# Substitutions in a nanobody designed against a DinB family protein

The target is a DinB family protein from Bacillales. The site is a mostly helical surface with adjoining loops, and it mixes acidic, polar and hydrophobic side chains.

Target sequence: MEKLEYEWVKQTRQILLDQCKELNEDDFTKEFEFGFQSIRDSLVHVAGCYHAWLGSFVLSETSSPLLTKEVLNTMQVDDIKRYFEQADRYVEKVFEQFTDKFDESIEKELAWRANSGLIRKTPRQLLVHSITHESHHKGQIVAMLRLLGHTPKNTDILGLSAKELTK

Starting nanobody (VHH): QVQLQESGGGLVQAGGSLRLSCAASGRTSGISIMAWFRQTPGKEREFVAAINLSSGYTLYADSVKGRLTISRGNAKNTVSLQMNVLKPDDTAVYYCAALDFGKYPPTLYWGQGTQVTVSS

Modelled complex:
Amino acid sequence: MEKLEYEWVKQTRQILLDQCKELNEDDFTKEFEFGFQSIRDSLVHVAGCYHAWLGSFVLSETSSPLLTKEVLNTMQVDDIKRYFEQADRYVEKVFEQFTDKFDESIEKELAWRANSGLIRKTPRQLLVHSITHESHHKGQIVAMLRLLGHTPKNTDILGLSAKELTK
Amino acid sequence: QVQLQESGGGLVQAGGSLRLSCAASGRTSGISIMAWFRQTPGKEREFVAAINLSSGYTLYADSVKGRLTISRGNAKNTVSLQMNVLKPDDTAVYYCAALDFGKYPPTLYWGQGTQVTVSS
């Protein structure tokens, strides 16, 4: 996993976030029986995964990586974009600080989950997990958009133009 | 640094009203969401209401919906909580909170709290 490949992840996320910004409040917050309930909940959950595993576990830069449910439930798309931008800084720091240690295990308790026990993971595992976890939930959000009657925009990496791919 | 100052607490009879205010000062440019929480002794802090300062979107706990109203104040980075039809169960210390996305990591700041006491 290289920095360029993460840029593609960010570019496809931006397409999704821009579409979500056009939703009315009822659509943005409608709960479904799958995924993380709503489009808003799913987006916040995706960003929170980066904050928790990379920001707290790998980097030890925060002991409270997740915001309270109530604070998260007042977020609009622009707040979620900022939450992702901070998550992107964690990803950048992992590339900068852990390249030589990508396969070195980290073993500790989770700062955000009481009674987690000792967790043993590598920075490589957690980076790949965070990116693939985002892709998993993106698929669910796209399904929610279709169920709400919206045509989802193309958020596949292969849907990026040559200009977007060289950014 | 963000500093939050609550005001407007006090003693009121059941069925009465109070208006709480909270002003944020210091480095406030990154504040996007302000909220009220409350706490009774021996219990965890309980969410009351929140407002997104740029959009005006509001969220309320079920226990206060219809009786309490959060709004943006006239001054920048000020919010208020209008509290109507107060019950003894509303007695608590009310805390203002502000989420600052201008900090890395995002930081939730807390005020000192203001006491609200509702008598029978």
């Amino acid at each position: 996993m290289e920095k360029l490949e993460y840029e593609w992840v960010k570019q496809t996320r931006q397409i999704l976030l821009d579409q979500c910004k056009e939703l009315n409040e009822d659509d943005f917050t409608k709960e479904f029986e799958f995924g993380f309930q709503s489009i808003r909940d799913s987006l916040v959950h995706v960003a929170g995964c980066y904050h928790a595993w990379l920001g707290s576990f790998v980097l030890s830069e925060t002991s409270s990586p997740l915001l309270t449910k109530e604070v998260l439930n007042t977020m609009q798309v622009d707040d979620i974009k900022r939450y992702f931008e901070q998550a992107d800084r964690y990803v950048e720091k992992v590339f900068e600080q852990f390249t030589d240690k990508f396969d070195e295990s980290i073993e500790k308790e989770l700062a955000w989950r009481a009674n987690s026990g000792l967790i043993r993971k590598t920075p490589r595992q957690l980076l790949v997990h965070s990116i693939t976890h985002e892709s998993h939930h993106k698929g669910q959000i796209v399904a929610m958009l279709r169920l709400l009657g919206h045509t989802p925009k193309n958020t596949d990496i292969l849907g990026l133009s040559a200009k977007e791919l060289t950014k | 640094q963000v500093q939050l100052q609550e005001s407007g607490g006090g003693l009121v009879q059941a069925g009465g009203s109070l208006r709480l205010s909270c002003a944020a000062s210091g480095r406030t440019s990154g504040i996007s969401i302000m909220a009220w929480f409350r706490q009774t002794p021996g219990k965890e802090r309980e969410f009351v209401a929140a407002i997104n300062l740029s959009s005006g979107y509001t969220l309320y706990a079920d226990s206060v919906k219809g009786r309490l109203t959060i709004s943006r104040g006239n001054a920048k980075n000020t919010v208020s909580l209008q509290m109507n039809v107060l019950k003894p169960d509303d007695t608590a210390v009310y805390y203002c909170a502000a989420l600052d996305f201008g900090k890395y990591p995002p930081t939730l700041y807390w005020g000192q709290g203001t006491q609200v006491t509702v008598s029978s």

All structures here are computed, so every effect on binding is a prediction rather than a measurement. Residues are numbered sequentially along each chain, without an antibody numbering scheme. Each design is built from and compared with the best one so far, called the reference, which is initially the starting nanobody.

## 1. L59S

The CDR2 substitution L59S is predicted to weaken binding and is not kept. Binder L59 lies against target E70, N73 and T74, whereas the serine design has no reliably modeled pose. The short, polar side chain probably cannot replace the nonpolar surface of leucine.

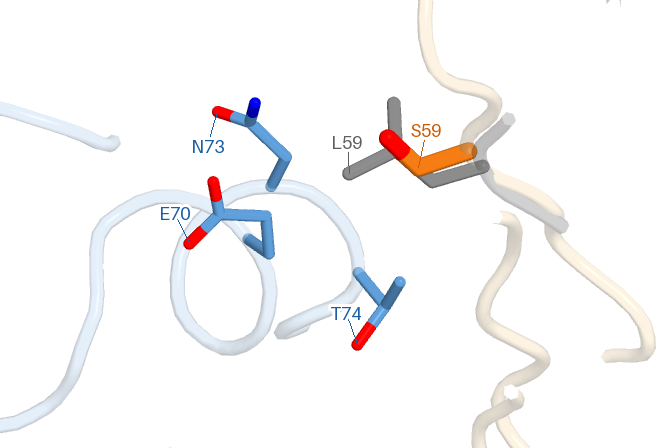
L59S beside target E70, N73 and T74, with the old side chain gray, the new one orange and target residues blue. Only one of the repeated predictions is pictured each time, with dashes for its possible hydrogen bonds; the text goes by what most predictions agree on, which may be fewer bonds.

## 2. Y104S

Y104S, in CDR3, is predicted to boost binding greatly, and this design becomes the reference. The tyrosine hydrogen-bonds to target E61 and contacts Q86, R89, Y90 and K93; the serine instead hydrogen-bonds to target Y90.

The nanobody also shifts. Its framework F37 meets target E70 and T74, and its F47 moves from target E70 to N73, while binder N52 loses a hydrogen bond to the target T74 backbone. Removing the bulky ring may let the whole domain settle more favorably.

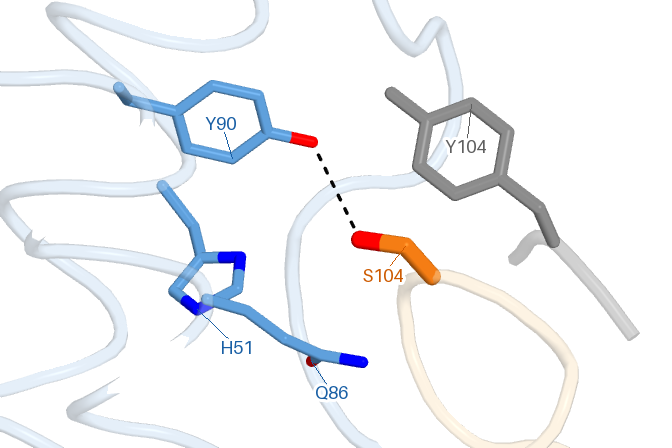
Y104S near target H51, Q86 and Y90, with the old binder superimposed on the new pose.

## 3. K103S

Predicted binding diminishes with K103S in CDR3, so lysine stays. The backbone of binder K103 hydrogen-bonds to target Q86, but serine makes no lasting contact in this design. The pose shifts, exchanging the new F37 and F47 contacts of the binder for several found at the start. Because the lost bond involves the backbone, the effect may be indirect, through loop conformation.

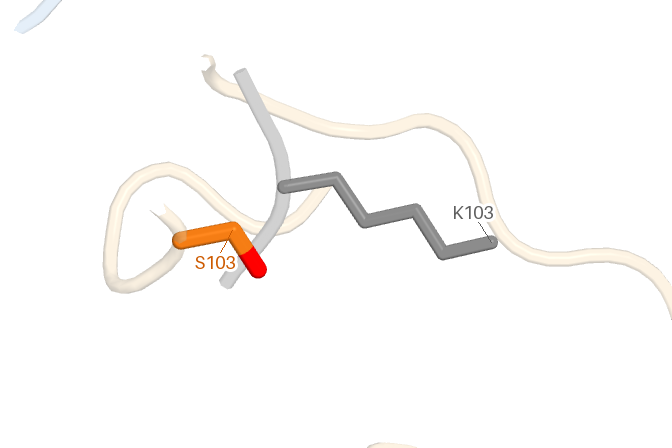
K103S, with no target residue near enough to be drawn.

## 4. Y57H

Y57H in CDR2 is predicted to strengthen binding and is carried forward. In the reference, the tyrosine rests against target Q76. Histidine keeps that contact and adds a hydrogen bond to Q76, although binder Y60 loses its backbone hydrogen bond to target E25. The smaller ring, whose nitrogens can donate or accept hydrogen bonds, plausibly suits the glutamine better.

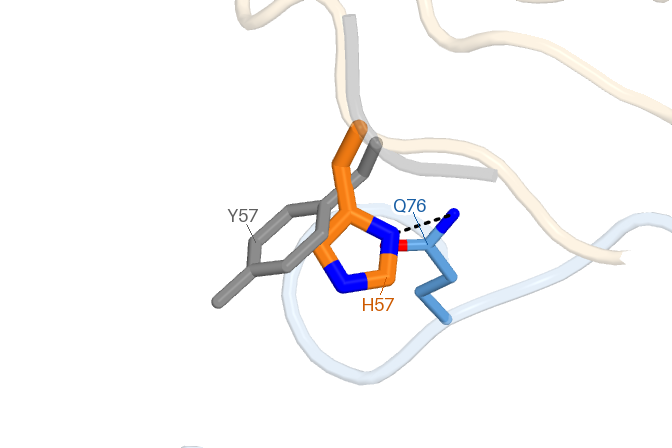
Y57H next to target Q76.

## 5. P105L

The CDR3 substitution P105L is predicted to weaken binding sharply, leaving the reference unchanged. Binder P105 nestles against target S64, P65 and Y83; with leucine, the nanobody cannot be placed with confidence. Proline is compact and restrains the backbone, and both properties may help the loop fit here.

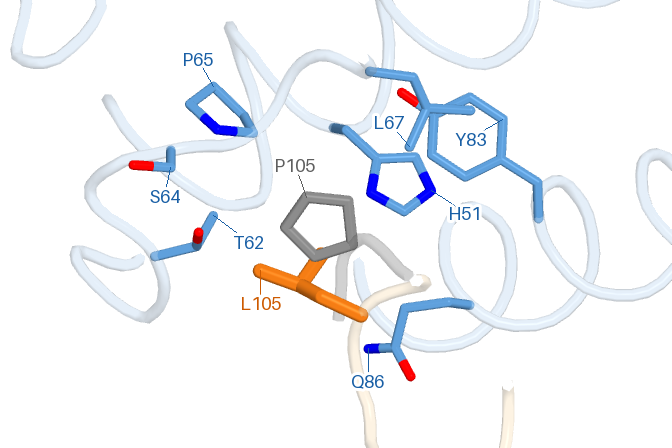
P105L among target residues including S64, P65, L67 and Y83.

## 6. N52I and F101D

Together, N52I in CDR2 and F101D in CDR3 are predicted to diminish binding greatly, and neither is retained. In the reference, binder N52 only grazes target D79, while binder F101 lies against target D79 and R82. The new design yields no dependable pose. An aspartate near target D79 could be repelled, but the two substitutions cannot be judged separately.

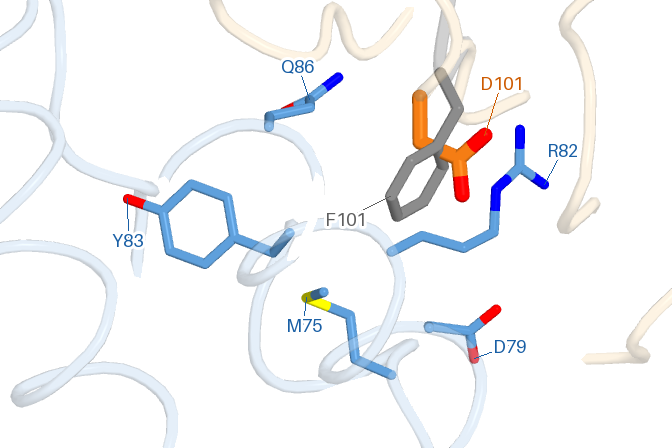
F101D near target D79, R82 and Y83, with the variant superimposed on the earlier design's pose.

## 7. I33Y

With I33Y in CDR1, binding is predicted to weaken markedly, so the reference stands. Binder I33 sits against target T74 and D79, and no convincing pose emerges for the tyrosine design. The space beside these residues is probably too tight for an aromatic ring.

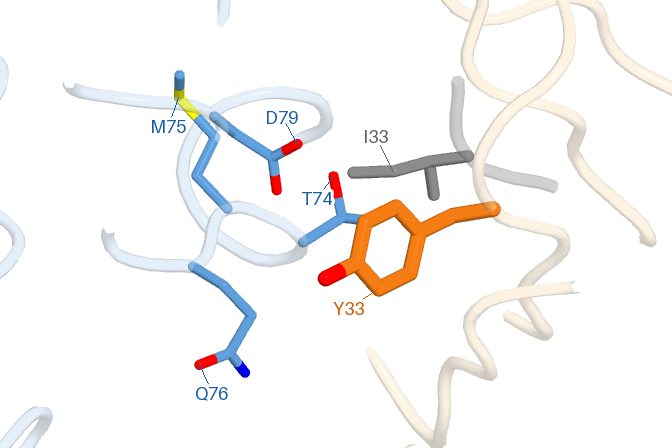
I33Y beside target T74, M75, Q76 and D79.

## 8. L59I

L59I is predicted to leave binding essentially unchanged, and leucine is retained. In the current pose, binder L59 contacts target E25, T74 and Q76. Isoleucine contacts target E25, M75 and Q76, and binder H57 gains a backbone hydrogen bond to target Q76. Given the earlier serine result, a medium-sized aliphatic side chain seems to matter more than its branching.

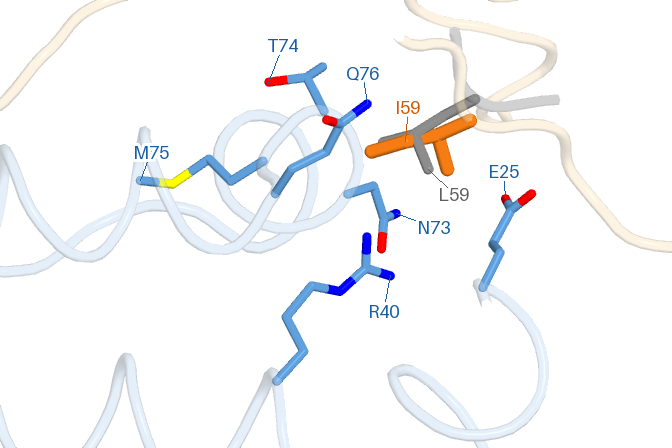
L59I among target residues including E25, T74, M75 and Q76.

## 9. S32Y and F101I

Pairing S32Y in CDR1 with F101I has little predicted effect on binding, and the pair is not adopted. Binder S32 lightly brushes target D79 and R82, while tyrosine brushes only R82. Isoleucine at binder position 101 preserves the contacts with target D79 and R82, suggesting that they do not require an aromatic ring. Elsewhere, a backbone hydrogen bond gained between binder H57 and target Q76 may offset one lost between binder K103 and target Q86.

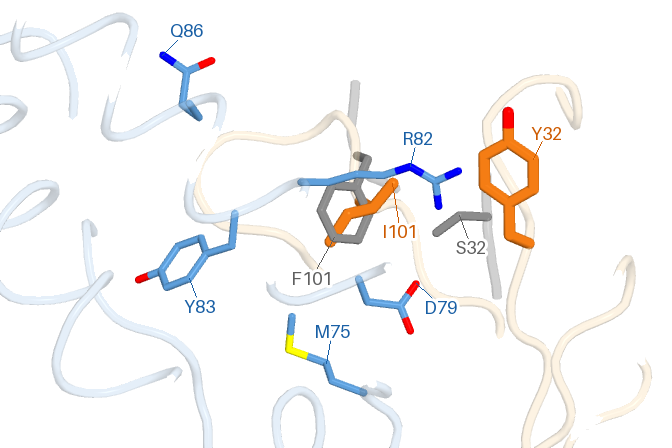
S32Y and F101I near target residues including D79, R82 and Y83.

## 10. I33T and K103S

The combination of I33T and K103S is predicted to boost binding substantially and becomes the reference. Where isoleucine leaned on target T74 and D79, binder T33 hydrogen-bonds to D79, as binder S32 now does too. Binder S103 keeps the backbone bond to target Q86. Backbone hydrogen bonds also link binder H57 to target Q76 and binder Y60 to target E25, while binder L59 and L99 lose contact with target T74 and V71, respectively.

Two small hydroxyl side chains are good partners for a carboxylate. Since K103S alone was unfavorable in an earlier background, the gain may come from threonine or from the combination; no design isolates I33T.

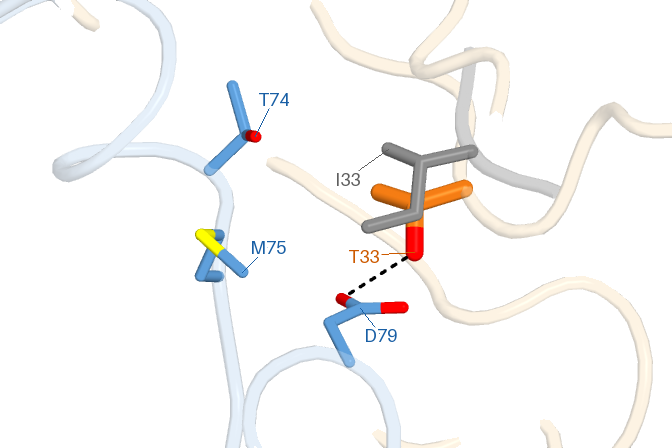
I33T beside target T74, M75 and D79.

## 11. T33I and P105G

T33I with P105G is predicted to diminish binding severely, and both are discarded. Isoleucine touches target T74, Q76 and D79 but gives up the hydrogen bond to D79. Glycine holds none of the proline's contacts with target S64, P65, L67 and Y83, and binder S103 and S104 lose their interactions with target Q86. The missing hydroxyl and a more flexible CDR3 could both contribute.

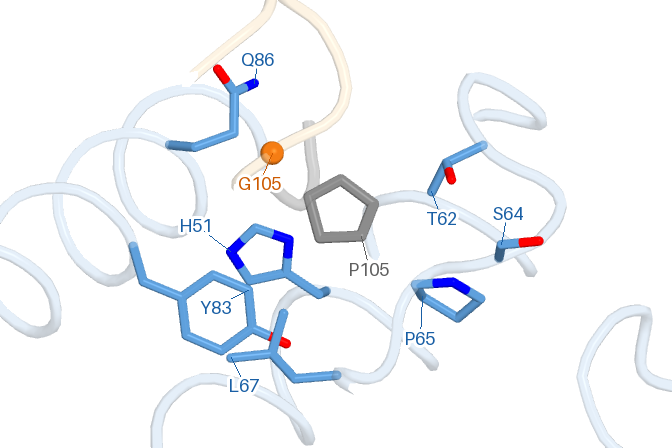
P105G among target residues including S64, P65, L67 and Y83.

## 12. T33N and L108Y

Binding is predicted to weaken when T33N accompanies the CDR3 substitution L108Y, so the reference is unchanged. Asparagine still hydrogen-bonds to target D79. Tyrosine keeps the leucine's contacts with target E70 and V71 and adds a hydrogen bond to T74. Despite further gains elsewhere, binder F37 and A50 lose contact with target T74, and binder F47 with target N73. These losses may outweigh the gains, though neither substitution can be singled out.

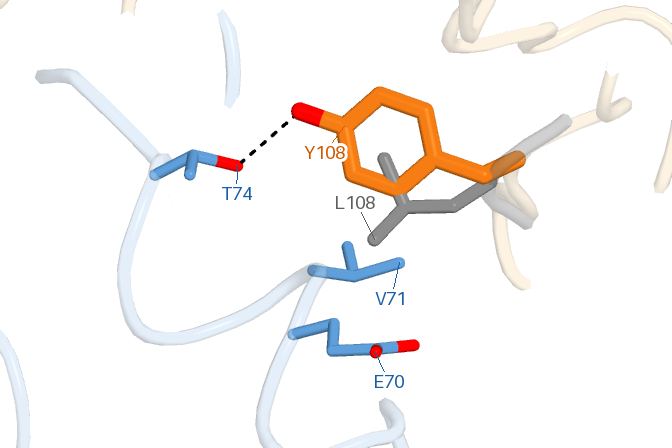
L108Y beside target E70, V71 and T74.

## 13. S104A

Predicted binding holds about steady with S104A, and serine remains in the reference. Alanine keeps the contact with target Q86 but cannot hydrogen-bond to target Y90. That bond thus appears dispensable, suggesting that the benefit of Y104S comes mainly from the smaller side chain.

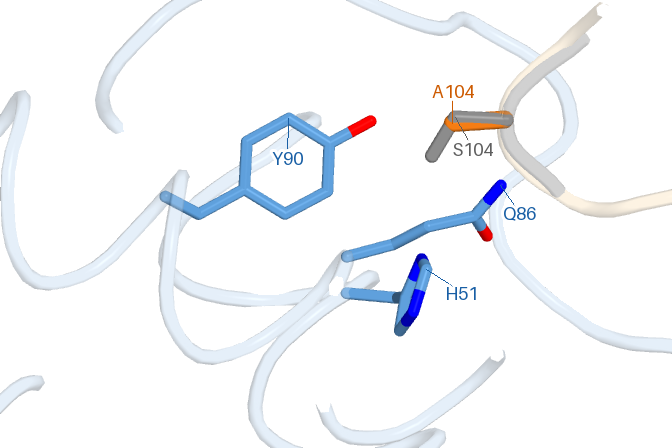
S104A near target H51, Q86 and Y90.

## 14. L59Y

L59Y is predicted to weaken binding greatly and is rejected. Leucine contacts target E25 and Q76; tyrosine keeps Q76 and hydrogen-bonds to both the backbone and side chain of target D78. However, binder F37 loses its contact with target E70, binder R45 its salt bridge to the same glutamate, and binder F47 its contact with target N73. Accommodating the longer side chain appears to draw the framework away from this helix.

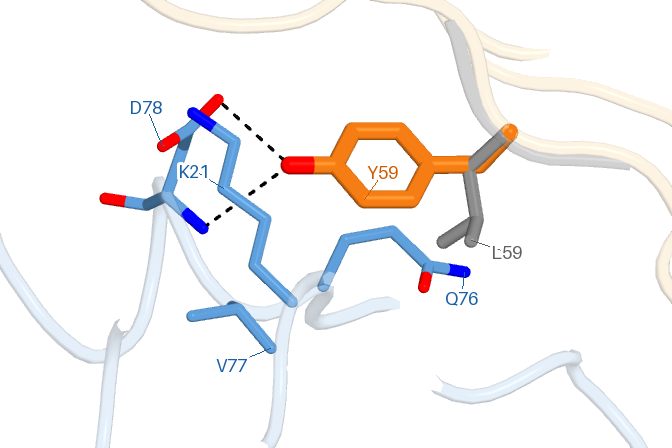
L59Y near target K21, Q76, V77 and D78, with the old binder superimposed on the new pose.

## 15. L99F

The CDR3 substitution L99F is predicted to diminish binding steeply, so leucine stays. Binder L99 contacts target D79, whereas phenylalanine lies against target V71 and T74. The hydrogen bonds from binder S32 to target D79 and from the binder S103 backbone to target Q86 disappear, as does the contact of binder F101 with target R82. The larger ring probably displaces neighboring parts of CDR1 and CDR3.

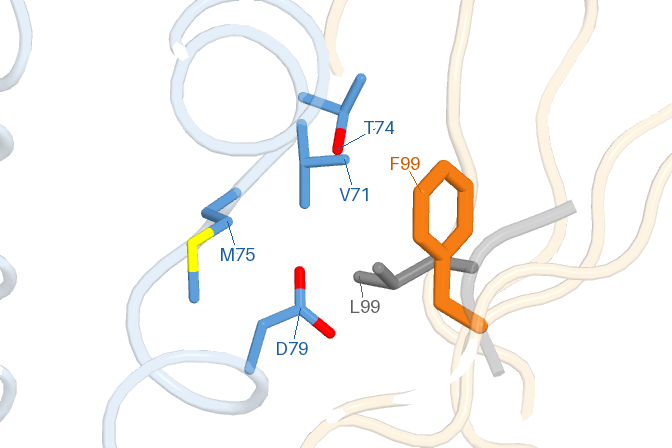
L99F beside target V71, T74, M75 and D79.

## 16. P106A

P106A in CDR3 is predicted to weaken binding and is not kept. Proline fits against target L67 and Y83, while alanine makes only glancing contact with target L67, V71 and Q86. Binder S104 also loses contact with target Q86. The proline ring likely supplies both nonpolar surface and loop rigidity.

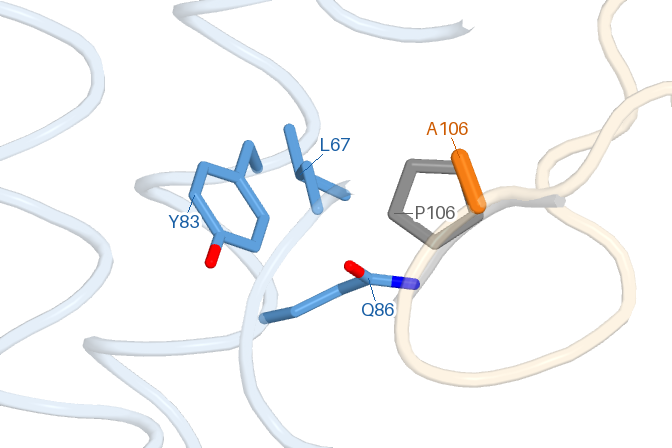
P106A near target L67, Y83 and Q86.

## The best design

Design 10 is the best overall. It carries I33T, Y57H, K103S and Y104S, has a confidently modeled interface, and is predicted to bind far more strongly than the starting nanobody.

Final sequence: QVQLQESGGGLVQAGGSLRLSCAASGRTSGISTMAWFRQTPGKEREFVAAINLSSGHTLYADSVKGRLTISRGNAKNTVSLQMNVLKPDDTAVYYCAALDFGSSPPTLYWGQGTQVTVSS

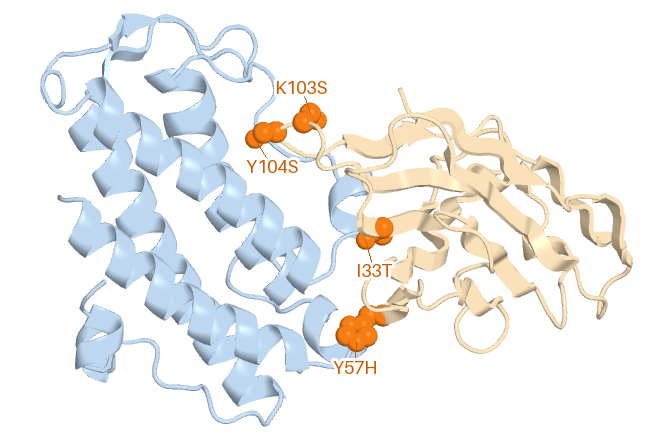
The whole final complex, with the target pale blue, the binder pale orange and side chains that differ from the start as orange spheres.

## What this target wants from a binder

The predictions favor compact polar residues opposite the target's polar groups: hydroxyls at binder positions 32 and 33 for target D79, and histidine at binder position 57 for target Q76. Binder position 59 is best served by leucine or isoleucine.

In CDR3, they favor leucine at 99, a hydrophobic side chain at 101, a small one at 104, and prolines at 105 and 106 against target L67 and Y83. Binder position 103 seems to contribute through its backbone bond to target Q86. The framework also carries part of the modeled interface, with F37, R45 and F47 engaging the target helix at E70, N73 and T74.

The predictions disfavor aromatic bulk at binder positions 33, 59, 99 and 104, serine at 59, replacement of either proline, and possibly an acidic residue at 101. Extra hydrogen bonds do not improve predicted binding in the designs that gain them at the expense of the framework contacts.